Student: The target is antitermination protein Q from an unclassified Caudoviricetes phage: MTCTRINKALSDAFTAHSHWCRTGKSLASSKALMTAITGKDQRKIVPLEEQIEALLCRMASRELILADCIRMEHGAGWQSVARRRSPRTRNFLWLESTTYQKANLLGLTTRHYLAYLARARNEILGGLTQ

The starting design is a 74-residue minibinder: MSEVSEDLIEAYADYAIAILKEGKDFPVERLIGNKEDFERVLEKLKKKLSEEEIKKLEELYEKRMKELEEKKKQ

The predicted pose of the binder on its target:
């Protein structure tokens, strides 16, 4: 599995996770994504989206800003993040937000935001492949 | 509604503990509108948090549920 294929599969997994956060439903592609990321058969019964959520929750317990960056980037529970990080911002609309606006909401420069995202993605990938 | 795994329930409990220190709002967006899952998380938290902290968390949950009901009326 090339780095490019793994990166695409991981990005699609975060999209599936964000969809699950909004709807409670798994995407049809989630089993294929888990196999592409892990290289393992599907003997685990826990859906990919739930694994990502559990990993994000545990990441938050250790280093909250990392989890907040992932959630903000992909829209996975962005409302709670926005309410906690910027309670004075009454009209933040995630769908219309730019990378700069996401970073600013978290109190970060764009460079720091992107660096945190890269670290957080690698940690989630590591958790999924264990 | 599919039941979420016990591992996720425990992860939510850990997350709620971490976020409760940070703010004045309910920490786990995914539990809003999912009372059964919230009650499962509360059972884990009762072993780790004081009665006062549990009551605060329940009050925050009810506030968000009232907000959800108000949005449905608009």
């Amino acid at each position: 599995m090339t780095c490019t294929r793994i990166n695409k599969a991981l990005s699609d997994a975060f999209t599936a996770h964000s969809h699950w956060c909004r709807t409670g439903k798994s995407l049809a592609s989630s089993k294929a994504l888990m196999t592409a990321i892990t290289g393992k058969d599907q003997r685990k019964i826990v859906p990919l989206e739930e694994q990502i959520e559990a990993l994000l929750c545990r990441m938050a317990s250790r280093e909250l800003i990392l989890a907040d960056c992932i959630r903000m980037e992909h829209g996975a529970g962005w409302q709670s993040v926005a309410r906690r990080r910027s309670p004075r911002t009454r009209n933040f609309l995630w769908l219309e937000s730019t990378t700069y606006q996401k970073a600013n909401l978290l109190g970060l420069t764009t460079r720091h935001y992107l660096a945190y995202l890269a670290r957080a993605r690698n940690e989630i990938l590591g958790g999924l492949t264990q | 509604m599919s039941e979420v795994s016990e591992d996720l329930i425990e992860a939510y409990a850990d997350y709620a503990i971490a976020i409760l220190k940070e703010g004045k709002d309910f920490p786990v967006e995914r539990l809003i509108g999912n009372k059964e899952d919230f009650e499962r998380v509360l059972e884990k938290l009762k072993k780790k948090l004081s009665e006062e902290e549990i009551k605060k968390l329940e009050e925050l949950y009810e506030k968000r549920m009232k907000e959800l009901e108000e949005k449905k009326k608009q």

How does it sit?

Tutor: Every structure and change in binding described here is predicted, not measured. The binder's first helix lies along a mostly helical target surface. Its L8 nestles among target W20, E50, E53 and A54, while its A11, Y12, Y15 and I19 continue the strip toward target L64. Binder D7 forms a salt bridge with target R58, and binder D25 and E67 pair with target R83.

Student: Step 1 is Y15L. What happens?

Tutor: Y15 rests against target C57 and A60. Replacing it gives a large predicted loss. Leucine keeps C57 but misses A60, perhaps for lack of reach, and binder E22 leaves target L64.

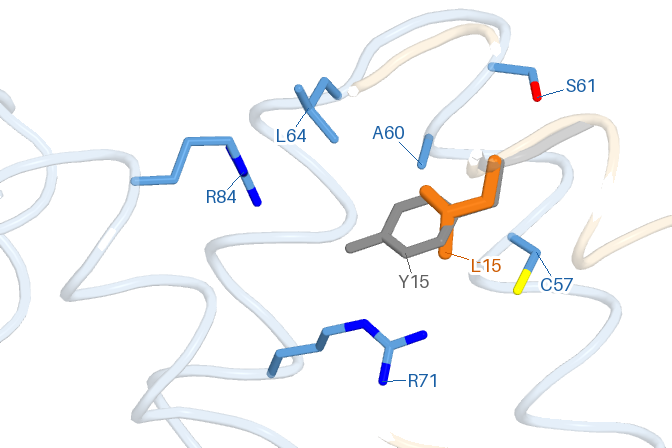
Y15L near target C57 and A60, with the old side chain gray, the new one orange and target residues blue. Throughout, dashed lines are the polar contacts of just the one model drawn; only those that persist from model to model count as bonds in the text.

Student: And step 2, V4P/E22S?

Tutor: V4, in the opening loop, touches target E50, and E22, in helix 1, touches target L64. The pair is predicted to be harmless, without improving on the start, so it is dropped. Proline only grazes E50 and serine only brushes target R84, suggesting that the original contacts matter little.

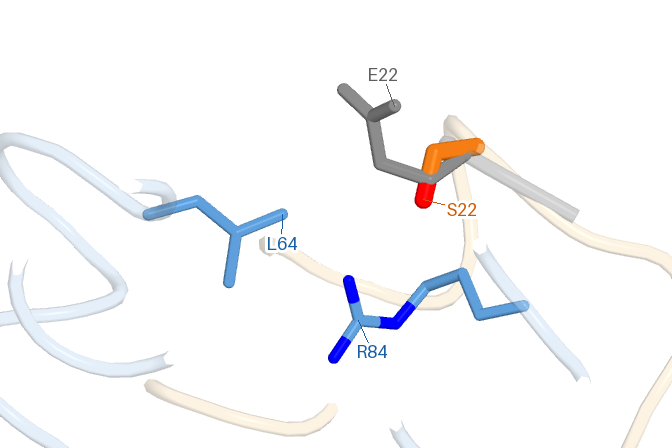
E22S near target L64 and R84.

Student: What about A11H/Y15D in step 3?

Tutor: A11 meets target A54 and R58, and Y15 meets target C57 and A60. This is expected to hurt badly. The binder can no longer be placed reliably. Histidine may be too bulky or aspartate too short.

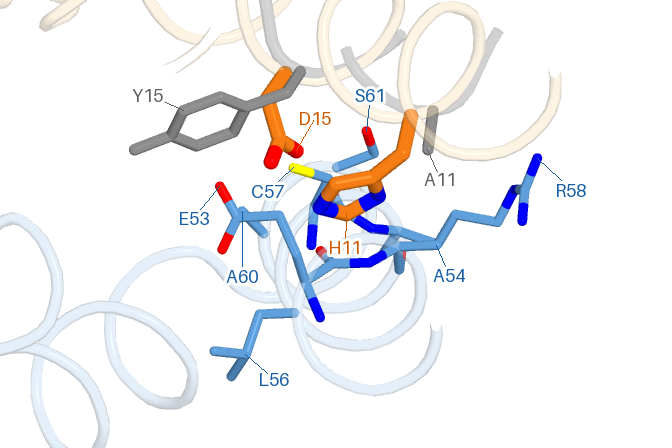
A11H/Y15D laid onto the earlier pose, near target A54, C57, R58 and A60.

Student: Step 4 is L8I/E67D.

Tutor: L8 sits among target W20, E50, E53 and A54, while E67, in helix 4, pairs with target R83. The predicted loss is large. Isoleucine misses W20, aspartate hardly reaches R83, and binder D7 and A11 lose contacts with target R58, although new ones appear elsewhere. Either the altered branching or the shorter acid could be responsible.

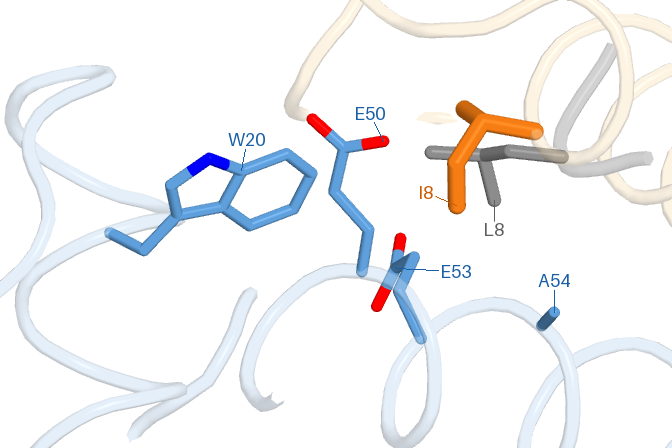
L8I among target W20, E50, E53 and A54.

Student: How does step 5, L8H/P27S, fare?

Tutor: L8 occupies that site by target W20, and P27, in a loop, skims target S80. Together the mutations are predicted to be very harmful. No dependable arrangement emerges. Losing leucine's broader contact seems the likelier cause, though this pair cannot establish it.

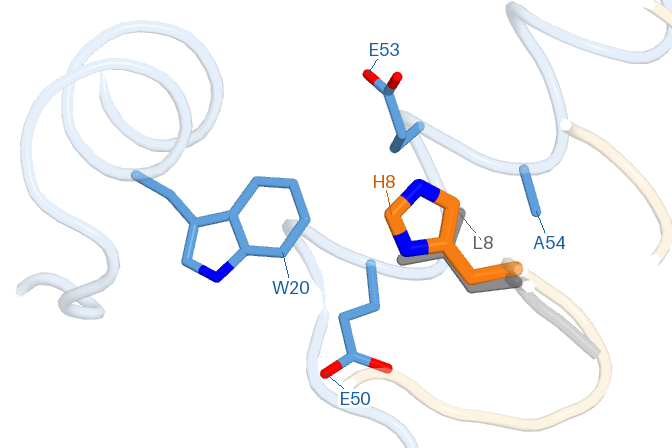
L8H beside target W20, E50, E53 and A54.

Student: And Y15E/D37N in step 6?

Tutor: Y15 lies against target C57 and A60, while D37, in helix 3, has no lasting target contact. This is a predicted gain, and both mutations enter the running best. Glutamate keeps C57 and A60 and adds a backbone hydrogen bond with target S61. Binder M1 picks up target W20 and G24, and binder S5 picks up target V46, while binder I19, E22 and R30 shed contacts. Glutamate's carbon stem may preserve the packing, but neither mutation is tested alone.

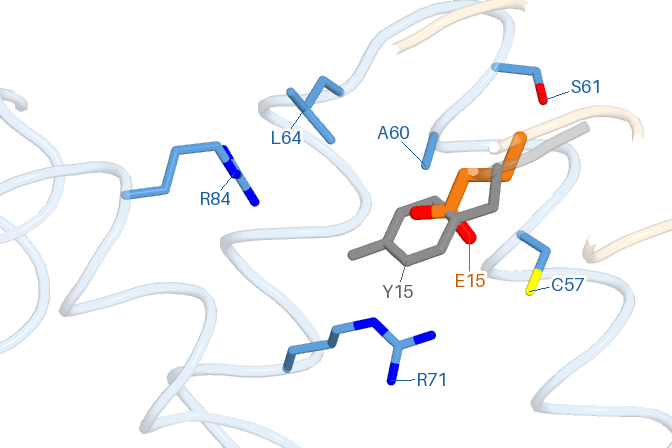
Y15E near target C57, A60 and S61.

Student: Step 7 is L8K by itself.

Tutor: L8 still touches target W20, E50, E53 and A54. Lysine brings a large predicted loss, leaving the binder's placement uncertain. Despite the glutamates, this site seems to favor nonpolar packing over an opposite charge.

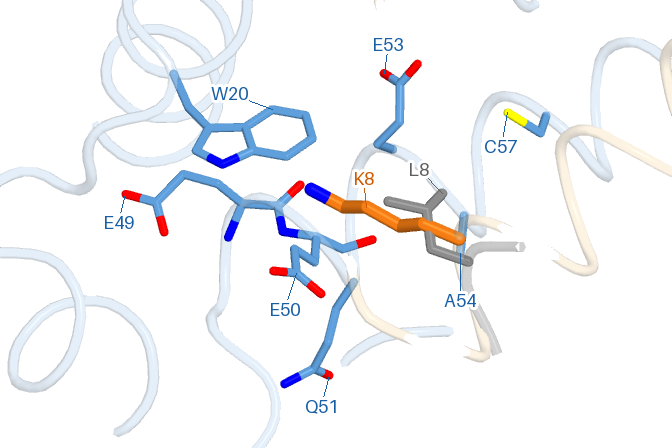
L8K laid onto the earlier pose, near target W20, E50 and E53.

Student: What does L8M/E15K do in step 8?

Tutor: L8 adjoins target W20, and E15 contacts target C57, A60 and S61. The change is expected to hurt greatly. There is no trustworthy complex to inspect, and methionine's flexibility cannot be separated from the charge reversal as a cause.

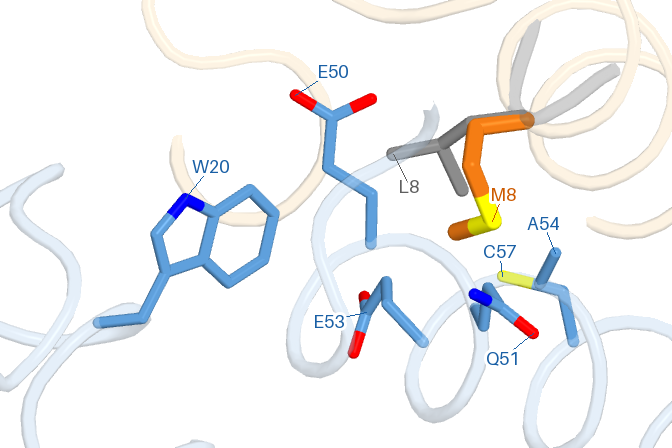
L8M laid onto the earlier pose, near target W20 and A54.

Student: And step 9, L8R?

Tutor: Leucine's neighbors are again target W20, E50, E53 and A54. Arginine is predicted to be very harmful, and no clear binding mode remains. As with lysine, a long charged chain probably suits this site poorly.

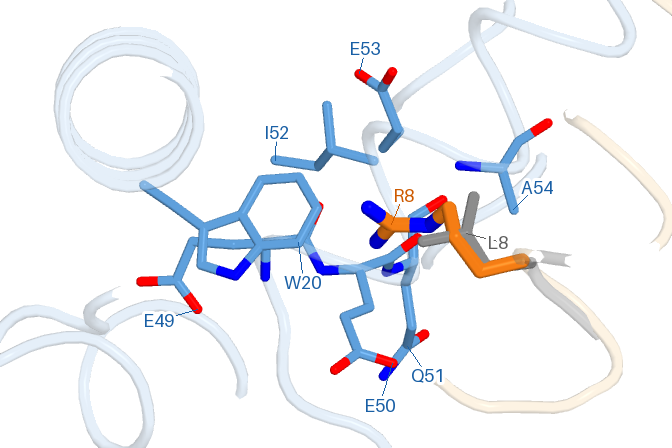
L8R laid onto the earlier pose, near target W20, E50 and E53.

Student: Step 10 brings L8F/I19W.

Tutor: L8 lies by target W20, and I19, farther along helix 1, touches target L64. A large predicted loss follows, with no reliable placement. Both replacements are hydrophobic, so excess bulk at either position is a plausible cause.

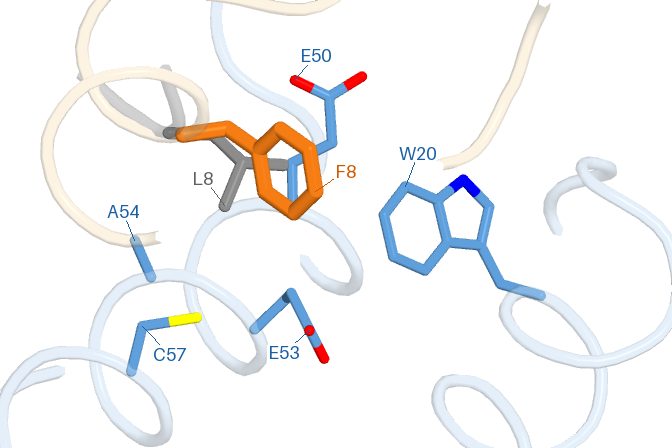
L8F near target W20, A54 and C57.

Student: What of S5H/A11N in step 11?

Tutor: S5, in the opening loop, touches target V46 and hydrogen bonds to target E50, while A11 meets target A54 and R58. This is expected to hurt severely. Histidine retains serine's contacts. Asparagine bonds to the A54 backbone and touches target C57, but binder D7 loses R58 and binder L8 loses target W20. The larger residue at 11 may wedge the helix away, though it is not isolated here.

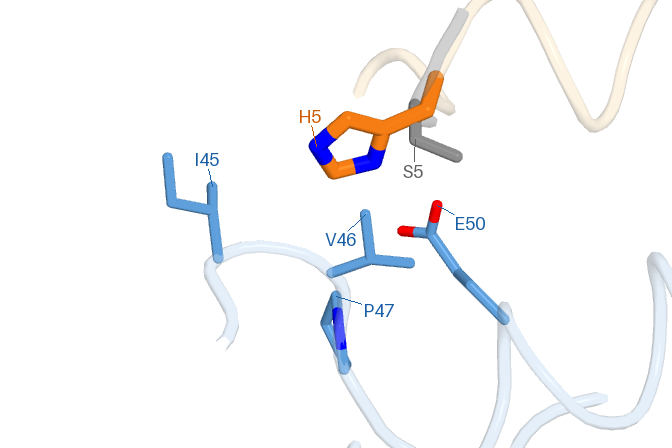
S5H near target V46 and E50.

Student: Step 12 is E3K/L68Y.

Tutor: E3, in the opening loop, only grazes target E50, and L68, in helix 4, has no persistent target contact. The pair is predicted to be helpful and joins the running best. Lysine also just grazes E50 and tyrosine finds no steady partner, so the contacts do not explain the gain.

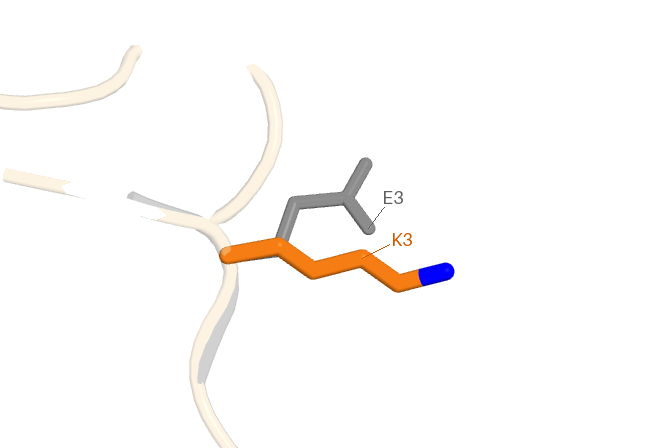
E3K, with no target residue close enough to be drawn.

Student: How about step 13, P27L/R64T?

Tutor: P27 skims target S80, and R64, in helix 4, leans on target R83 despite their like charges. The result is a predicted loss. Leucine settles against S80, while threonine leaves the target. Binder K24 nears the similarly charged target R85, and binder S5 loses a hydrogen bond to target E50. These shifts may outweigh any relief from separating the arginines.

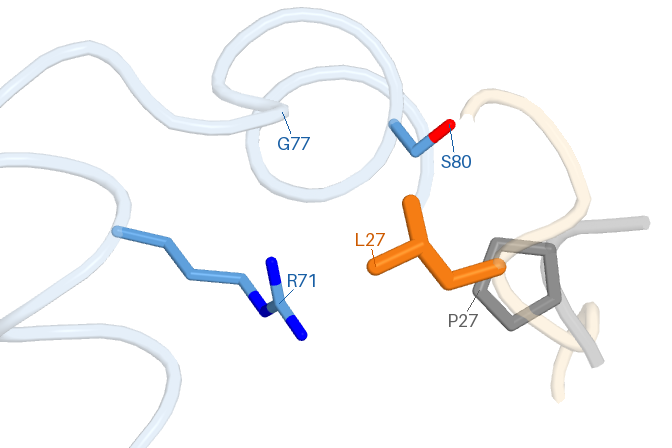
P27L near target R71, G77 and S80.

Student: And E15K/R64K in step 14?

Tutor: E15 contacts target C57, A60 and S61, and R64 adjoins target R83. The predicted loss is large, and the complex becomes uncertain. Reversing the charge at 15 looks more disruptive than exchanging basic residues, but that is an inference.

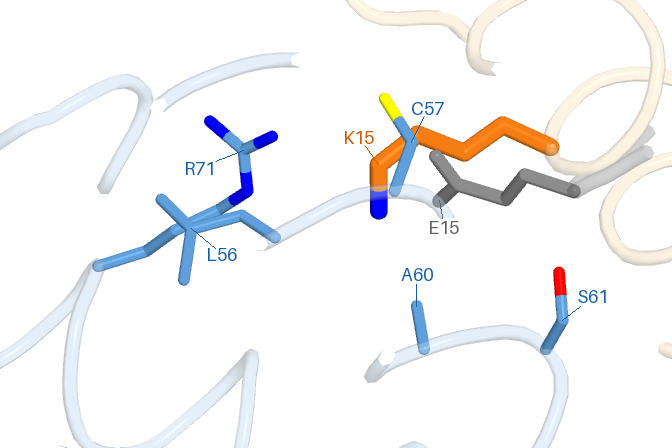
E15K laid onto the earlier pose, near target C57, A60, S61 and R71.

Student: Step 15 is L8H alone.

Tutor: L8 remains among target W20, E50, E53 and A54. Histidine is expected to hurt badly, even without P27S. The binder finds no convincing position, possibly because a flat, polar ring cannot reproduce leucine's fit.

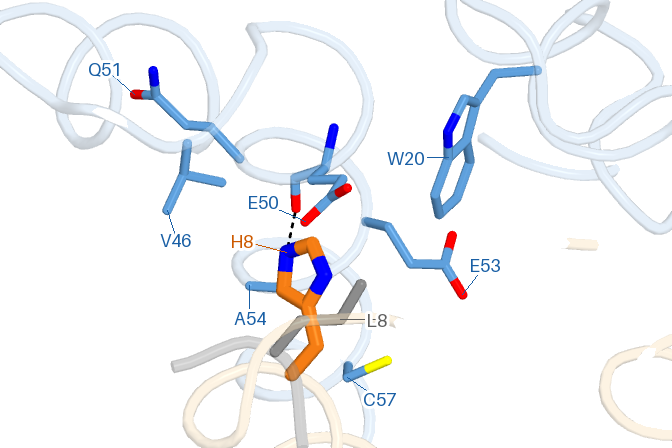
L8H near target W20, E50, E53 and A54.

Student: What happens with L8A/E15K in step 16?

Tutor: L8 reaches target W20, and E15 spans target C57, A60 and S61. This combination is predicted to be very harmful, with no dependable placement. Alanine may leave a gap, but the accompanying charge reversal clouds the cause.

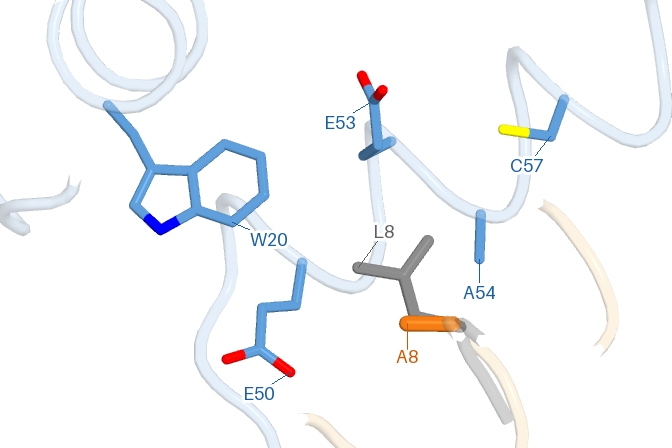
L8A laid onto the earlier pose, near target W20 and A54.

Student: And step 17, A11K/D14Q?

Tutor: A11 meets target A54 and R58, and D14, a helical turn along, has a backbone hydrogen bond with target S61. This gives a large predicted loss. Lysine adds target C57, but glutamine scarcely reaches S61, binder S5 leaves target V46, and binder D7 loses R58. As in step 11, enlarging position 11 may disturb that salt bridge.

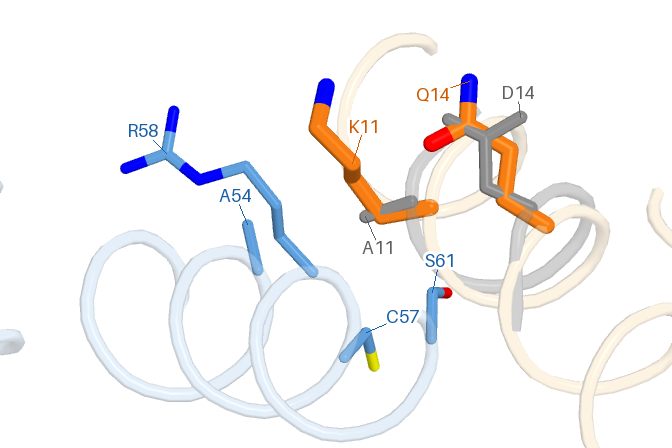
A11K/D14Q near target A54, C57, R58 and S61.

Student: Step 18 is E15R/A18E.

Tutor: E15 touches target C57, A60 and S61, and A18, also in helix 1, rests on S61. The pair is expected to hurt greatly, and no reliable complex results. Arginine may be unwelcome on this arginine-rich surface, or glutamate may crowd S61.

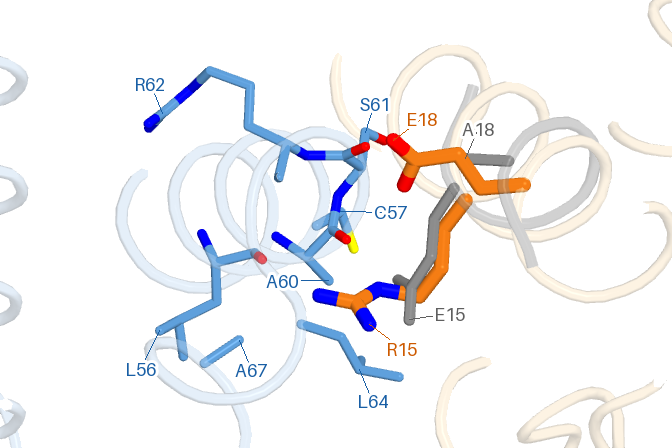
E15R/A18E laid onto the earlier pose, near target C57, S61 and R62.

Student: What about D25E in step 19?

Tutor: In the running best, the loop residue D25 has no stable target contact. The mutation is expected to help and is kept. Glutamate forms a salt bridge with target R83, probably because its extra methylene brings the charge within reach.

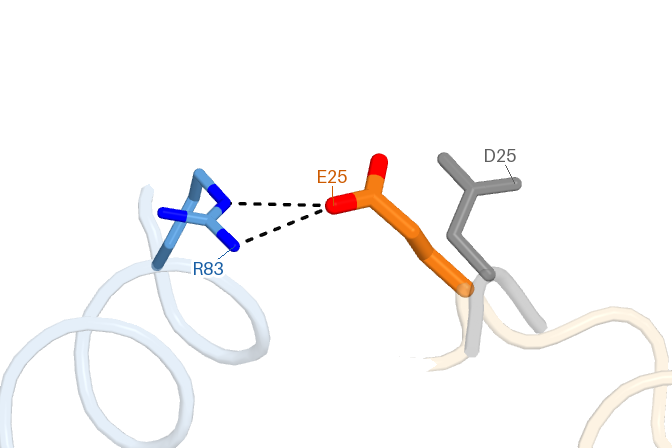
D25E beside target R83.

Student: Which design is best overall?

Tutor: The one carrying E3K/Y15E/D25E/D37N/L68Y, a large predicted gain over the start with a confidently modelled interface: MSKVSEDLIEAYADEAIAILKEGKEFPVERLIGNKENFERVLEKLKKKLSEEEIKKLEELYEKRMKEYEEKKKQ

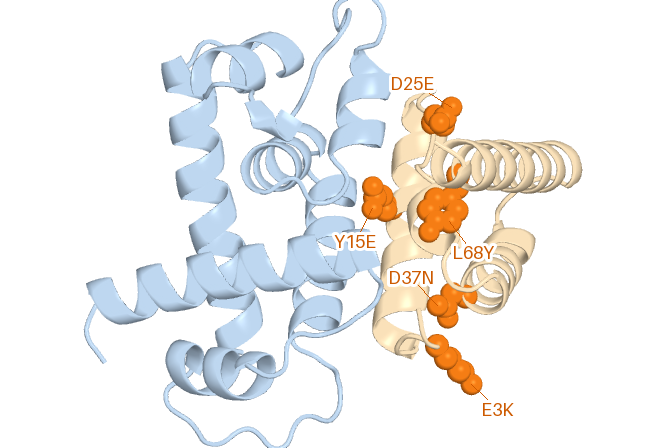
The final complex, with the target pale blue, the binder pale orange and side chains that differ from the start as orange spheres.

Student: So what does this target want from a binder?

Tutor: The predictions favor a closely fitted first helix. That means leucine at binder position 8 against target W20, E50, E53 and A54, a small alanine at 11, and aspartate at 7 paired with target R58. They favor glutamate at 15 across target C57, A60 and S61, although its gain comes together with D37N. In the following loop, glutamate at 25 is preferred to aspartate for reaching target R83.

They argue against lysine, arginine or histidine at binder position 8, and leucine at 15. Other replacements at 8, larger residues at 11, and aspartate or positive charge at 15 also look unfavorable, though that evidence comes only from paired mutations.